# Design review: a minibinder against a Bacillus leucine-binding protein domain

The target was a leucine-binding protein domain-containing protein from Bacillus, and the sequence used may represent a single domain. Its site consisted of several helices and neighboring loops, with a patch of aromatic and aliphatic side chains beside a cluster of charged ones.

Target sequence: MVIDNNEPNFYELLILPEQDKNLPSFRLGLSGNKGFHTYELCFGSLLAIHDWIKDNPSHKIELFWEDDSISGINDNSAAERLVNKGVQAVIGHLSSTEALRAAPIYNVNNILYLAPASTELSLTEKEYNNVLRICGKDNYLAEKVVDFILNFNCTNKYVSIIWEDIIHGRSLSNQVEKYLSKKKSCTILKQKWDVQINFNDLNIKRSNIIFFAGIYQSALEFLRKLKEVDYRGIIILGDDCFIDEFAKELKNNNENLYVVSTGRNNNHSYYDTFSKNYKNISGTQVGAYSITSYVATSLLLSTLPILQRKGIKECINSICSLLRTECTLLGNIQLDDRGDLENFPWDVYQIKSSEFIPVTLKEGSF

The starting design was an 82-residue helical minibinder that met the target mainly through its third helix.

Starting sequence: GKLERAVEELEELLRELKATDDNSQEKKDTIRDAEEVIRMGKDEVKHGGNPFVPVKLLFNILRIQLFLDRYRVRKRREEAEQ

This is the structural model for those sequences.
């Protein structure tokens, strides 16, 4: 992809608040694609930096952005371009594909990588010692989906898993199938998503539950095709579909449409203040990756002196120590020895009247 | 500068959005939000000091671009069915 030099480079507009020139510099990278979830990264991270600067910061932040959907000169990836800019830590990549591509590059270059939105399991299975996943994983997302499916009061569950052939769709659908197959009450049909799919030929109405594993753009077409065949069963979507503009596009009072995500079912004492501040700066409600980006950025910023003086290992140890004593907006989270969160607050939301309404999973809530 | 160009791009997209024959609440909300951010952007060009205004401009540019893309697909489908 080639950027038109006569158009504004919108990512250069990620401007920081005024900072004390006398502080030592820290070079921070952010990376994502052109999509709604990238603005959750941007607003969450900028809010964390803004809050930190007001609270006697140890450093001045130099912020660098790279679009991970485009190649640079000599076919360099976004990760390579950030390395060439001398970044010391990176928060980013929204897609599992780009996170998996980036992680080895950051590892070889001794760059601390905090992943706020990449849920694919293998990100932390390569024994990289520089990766912290400050979000949930597809296996626990899939467990939440399956628990939700099992709470419906029907004798036989005929579940279709429709999956988009991308790393995220394959990963999530495989995990959902794995957990569902352990349950004797479920009949499973797994079908790859294709824009030419014919739901009449597949007898999709036999399924009383459909889980779609894919990105929100594909989910729009998927739902349009289901409407064409007058599908009336339960539809469950993944975390990529937790976007207000997605919900507004649907416009219907859909009592059967659900999304598994995070961000708006939160009982932390600071959440109401955070949500108000977030809306004030962004003009939007808290999204799926707003809080993960804010928490990841805040943890990094609080440990900058340790990172620069003692390196990545001691910085990670300090973050783990902070998490043992501090309740974050993500709750009482802990990092395991792979750099993954042991607890992550996945929730179910129903799409009603173009809004996401939290669903309680207590007895008979569905 | 780049901030002025972002404001100008949002203004152009807003004019294009207003010209659509879509009557949805999404369109009305999008227009209202874009008009507010344009006011903030013009003030930011003149005075500076609000680091969130540029990202608000970028978000609203994306929002209108995606609305228009969906609108154009719908119109092409309607024309092909005639």

Every structure and binding outcome here came from computation, and none was measured. Each mutant was built on, and compared with, the best design up to that point, called the baseline. All substitutions were in the binder.

## E26L

With E26L, the binder was predicted to hold the target far more firmly. E26, on helix 2, had placed its negative charge close to the target's E249. Leucine instead rested against target K248 and E249, whose side chains offer nonpolar stems beneath their charged tips. Relief of the repulsion probably helped, perhaps along with the new packing. E26L was carried forward.

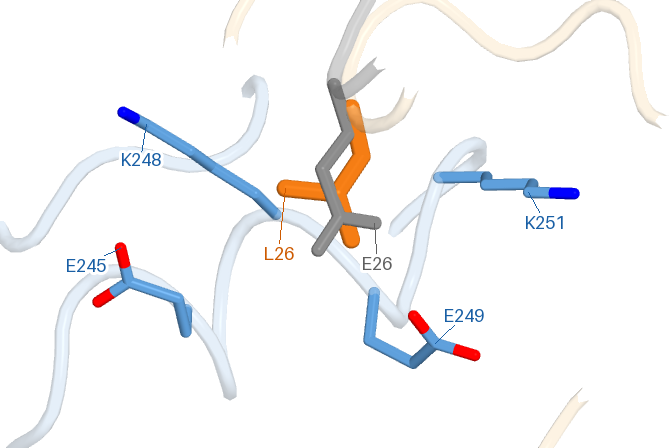
E26L is shown with the old side chain in gray, the new one in orange, and target E245, K248, E249 and K251 in blue. In every panel, a dashed line is a polar contact in that particular model; the text counts only contacts that most of the models share.

## L62W

Introduced into the baseline, L62W produced a loss in predicted binding. L62, on helix 3, had lain against target K34, G35, F36 and Y39. Tryptophan kept K34 but exchanged the others for F10 and T38.

Elsewhere, the binder's L58 lost its packing with target P8 and Y39, and new hydrogen bonds from binder K56 and Q65 evidently did not compensate. The large, rigid ring may have disturbed the fit around target Y39. Leucine stayed.

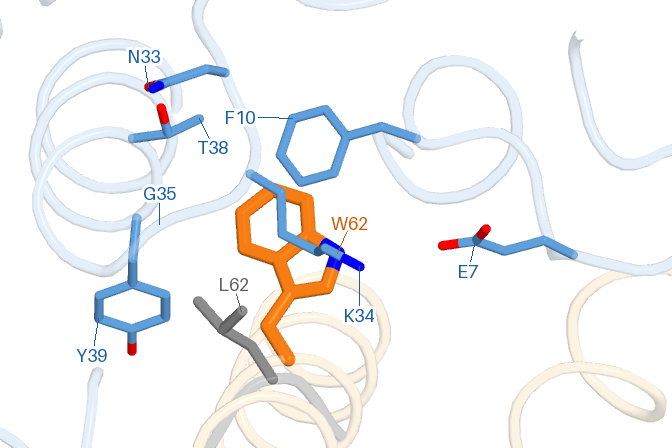
L62W is shown among target F10, K34, G35, T38 and Y39.

## E9K and R63D

Predicted binding by the E9K/R63D mutant trailed far behind that of the baseline. E9, on helix 1, had only grazed target N6, E7 and P8. R63, on helix 3, had contacted target F36 and formed a salt bridge with E245, despite lying near the like charge of K248.

The mutant could not be placed reliably on the target, so its contacts were unknown. An aspartate facing target E245 would plausibly turn attraction into repulsion, but neither charge reversal was tested alone. Both were discarded.

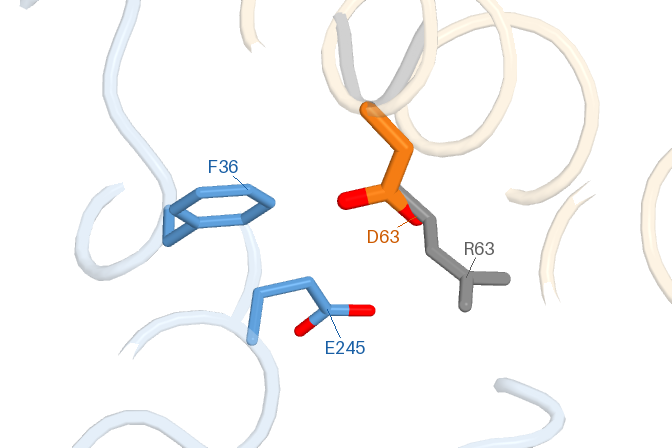
R63D is shown near target F36 and E245, with the mutant superimposed on the baseline's pose.

## V55L

Engineered into the baseline, V55L tightened predicted binding. V55, on helix 3, had touched target Y39 and F43. Leucine retained both and also reached F10, L14 and C42, while the binder's F52 gained contact with target F43. One additional carbon, with the branch set farther from the backbone, appeared to fill this hydrophobic pocket more completely. V55L joined E26L in the baseline.

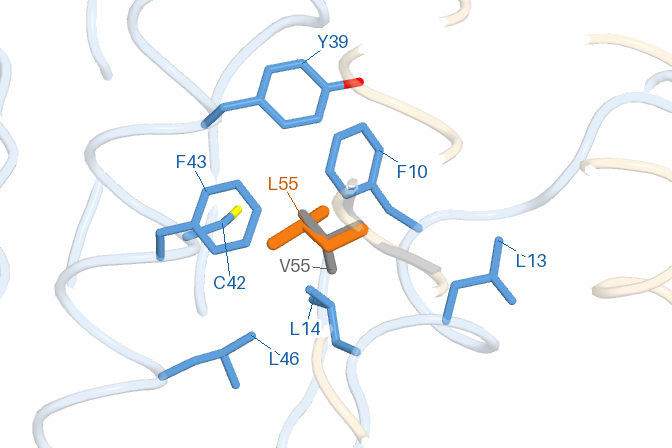
V55L is shown with target F10, L14, Y39, C42 and F43.

## P54Y and L58I

The modeled complex suggested that P54Y with L58I greatly loosened binding. Both positions lay on helix 3. P54 had touched target L13, and tyrosine spread onto E12 and I15 as well. L58 had contacted target P8, F10, L13 and Y39, with a hydrogen bond from its backbone to Y39. Isoleucine lost both F10 and that bond.

Branching next to the backbone may have suited position 58 poorly, or replacing proline may have altered the start of the helix. The two effects could not be separated, and neither substitution was kept.

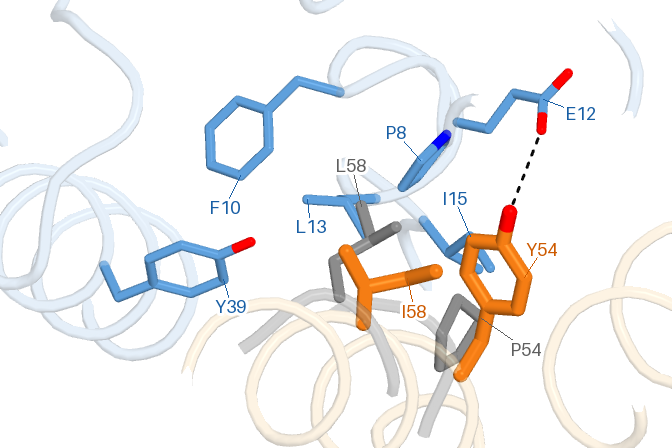
P54Y and L58I are shown with target P8, F10, E12, L13, I15 and Y39.

## K56Y and R70N

With K56Y and R70N, both on helix 3, the binder was expected to hold the target less firmly. Tyrosine preserved the lysine's contacts with target F43, I281 and S282, while its hydrogen bond went to the backbone of I281 instead of N280. R70 had touched target L220 and formed a salt bridge with E249, whereas asparagine offered only a hydrogen bond to E249.

Losing that charge pair was a plausible cost, although K56Y may have contributed. The baseline was unchanged.

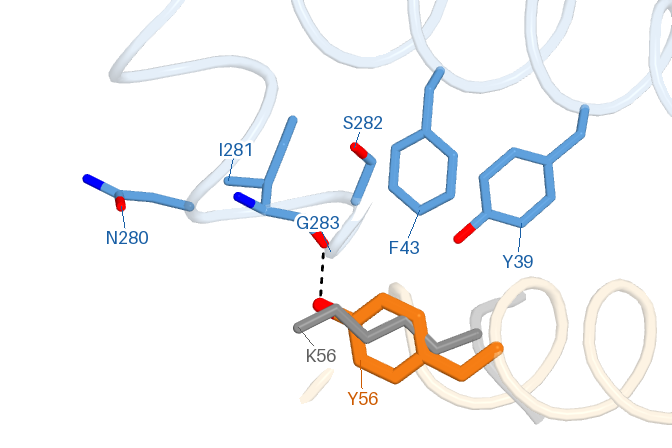
K56Y is shown beside target F43, N280, I281 and S282.

## F52M

Placed in the baseline, F52M produced a large loss in computed binding. F52, early in helix 3, had nestled against target F43, L46, H50 and I281. Methionine reached only H50 and I281.

The binder also shifted: its L55 left target L14 and Y39, and its K2 lost a salt bridge to target E12. The broad phenyl ring therefore seemed to seat this end of the helix in a way that a flexible chain could not. Phenylalanine was retained.

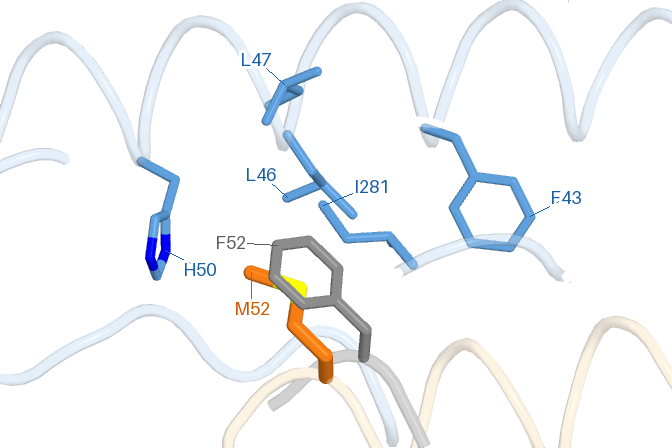
F52M is shown with target F43, L46, L47, H50 and I281.

## L26R

Predicted binding by the L26R mutant resembled that of the baseline. Leucine had rested on target K248 and E249. Arginine still touched K248 and formed salt bridges with E245 and E249, but contacts disappeared elsewhere, including that between binder R63 and target F36.

Exposed salt bridges often yield little net gain because water competes for the charges. The similar results for leucine and arginine suggested that glutamate's charge had been the main liability here. L26 remained.

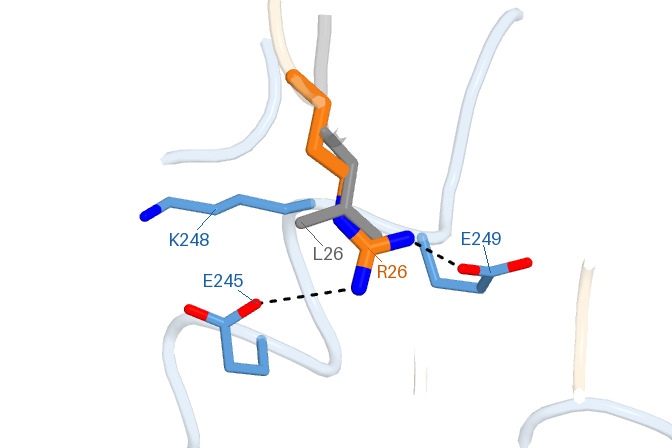
L26R is shown with target E245, K248 and E249.

## D29N and L55W

Engineered together into the baseline, D29N and L55W sharply loosened predicted binding. Position 29, on helix 2, made no consistent target contact with either side chain. At position 55, tryptophan gave up target F10, L14, Y39 and C42, kept F43, and moved onto L46 and H50. The binder's F52 meanwhile lost target F43 and L46.

Tryptophan appeared too large for the leucine's pocket and may have crowded F52, though it was not tested alone. Both substitutions were dropped.

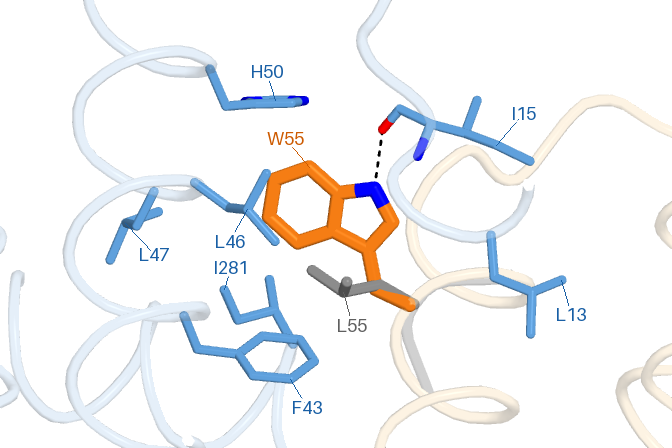
L55W is shown with target F43, L46 and H50, with the baseline binder superimposed on the new pose.

## D29M

The modeled complex suggested that D29M left binding essentially unchanged. Aspartate had made no lasting contact from helix 2, whereas methionine reached target E245 and K248. Touching these flexible, charged side chains may have buried too little surface to matter. D29 stayed.

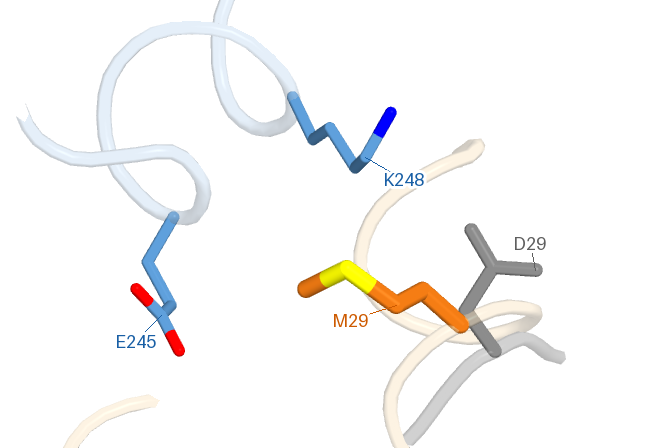
D29M is shown beside target E245 and K248.

## F52Y and L55W

With F52Y and L55W, the binder was predicted to hold the target much less firmly. Tyrosine kept target H50 and I281 and added a hydrogen bond to H50, but lost F43 and L46. Tryptophan contacted those two residues and again abandoned the rest of the leucine's pocket.

This repeated pattern strengthened the case that W55 competed with position 52 for space, although the hydroxyl's own effect remained unknown. Neither substitution was adopted.

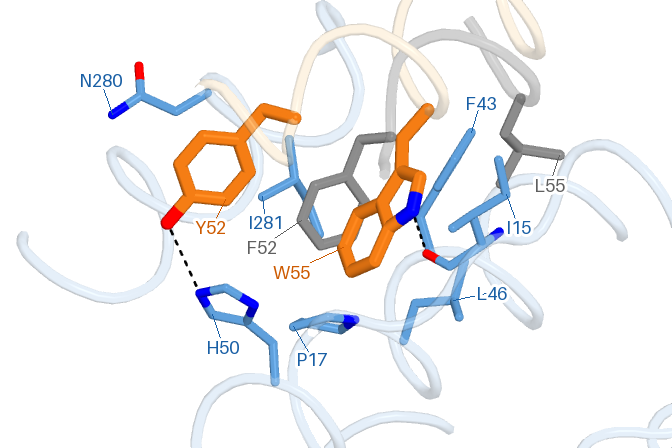
F52Y and L55W are shown with target F43, L46, H50 and I281.

## L62R

Introduced into the baseline, L62R produced no net change in predicted binding. Leucine had contacted target G35, F36 and Y39. Arginine gave up the first two, but lay along K34 and Y39 and hydrogen-bonded to the K34 backbone. Unlike tryptophan, its flexible chain preserved the Y39 contact, which may explain why it was tolerated. L62 was kept.

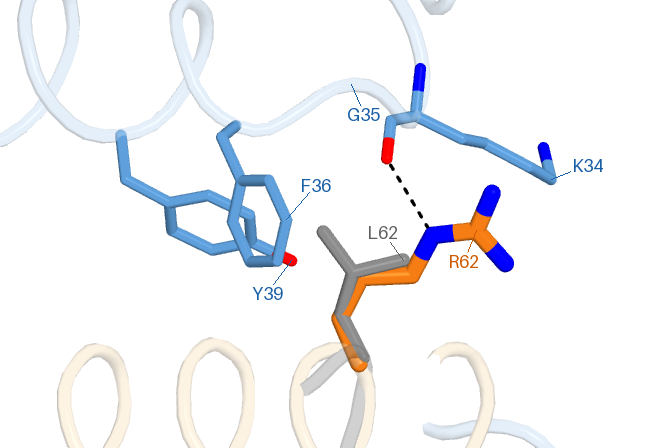
L62R is shown with target K34, G35, F36 and Y39.

## L26A and R63N

Computed binding by the L26A/R63N mutant fell far short of the baseline's. Alanine no longer reached target K248 or E249 from helix 2. On helix 3, asparagine still touched target F36 but lacked the arginine's salt bridge to E245. Shortening both side chains probably weakened the hold on the charged cluster, in unknown proportions. Both substitutions were set aside.

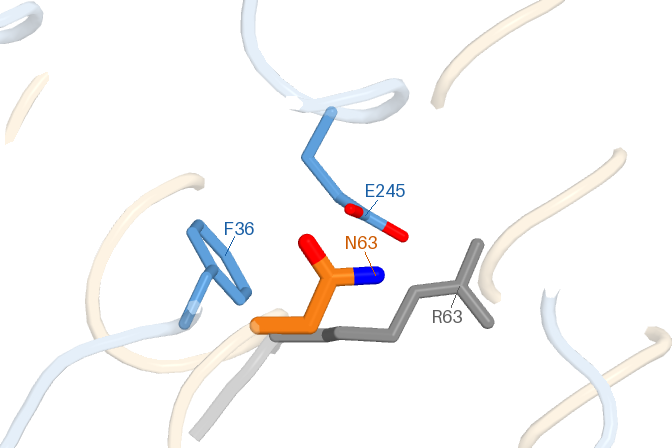
R63N is shown with target F36 and E245.

## K56R and F59Y

Built into the baseline, K56R and F59Y tightened predicted binding. Both helix 3 positions kept their packing partners: target F43, I281 and S282 for position 56, and target F36, Y39 and T284 for position 59. The lysine's hydrogen bond to the target's N280 backbone disappeared. These contacts did not explain the gain, and neither substitution could be credited alone. Both were carried forward.

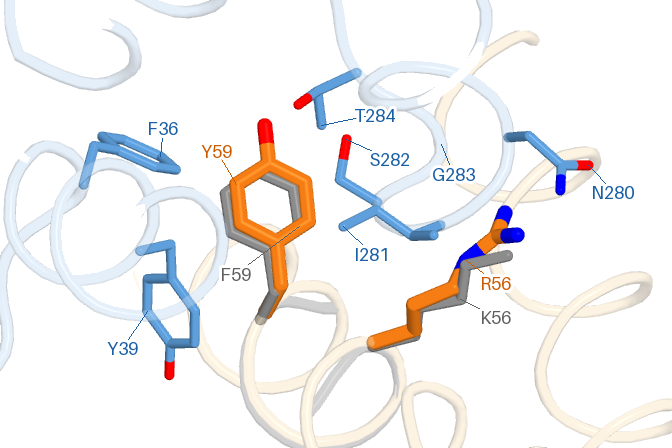
K56R and F59Y are shown with target F36, Y39, N280, I281, S282 and T284.

## E26L, V55L, K56R and F59Y combined

The best design carried these four substitutions. It was predicted to bind far better than the starting design, and its interface was modeled with confidence.

Final sequence: GKLERAVEELEELLRELKATDDNSQLKKDTIRDAEEVIRMGKDEVKHGGNPFVPLRLLYNILRIQLFLDRYRVRKRREEAEQ

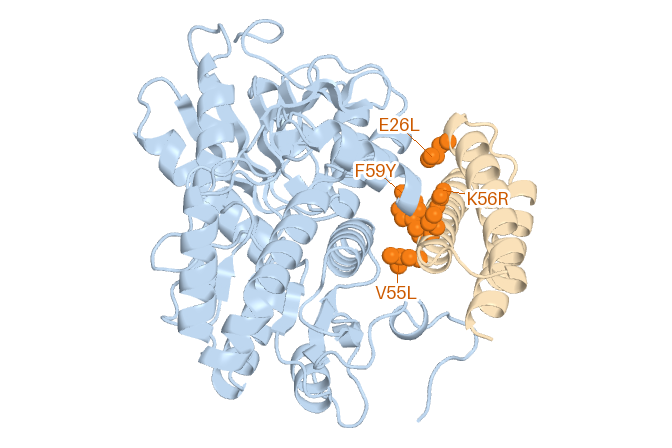
The final complex is shown with the target in pale blue, the binder in pale orange, and the E26L, V55L, K56R and F59Y side chains as orange spheres.

## What the predictions favored

The predictions favored an interface carried by helix 3, with closely fitted side chains on the target's hydrophobic patch. Binder position 52 preferred phenylalanine against target F43 and L46, and position 55 preferred leucine among target F10, Y39 and F43. Binder P54 and L58 were best left together, while R56 and Y59 helped as a pair. Position 62 accepted leucine or arginine, both of which touched target Y39.

At the charged cluster, the favored binders kept R63 and R70 opposite target E245 and E249, with leucine or arginine at position 26. Extra contacts from position 29 brought no evident benefit.

The predictions argued against glutamate at binder position 26, methionine at 52 and tryptophan at 62. On the less direct evidence of double mutants, they also discouraged tryptophan at 55 and short acidic or neutral replacements for R63 and R70.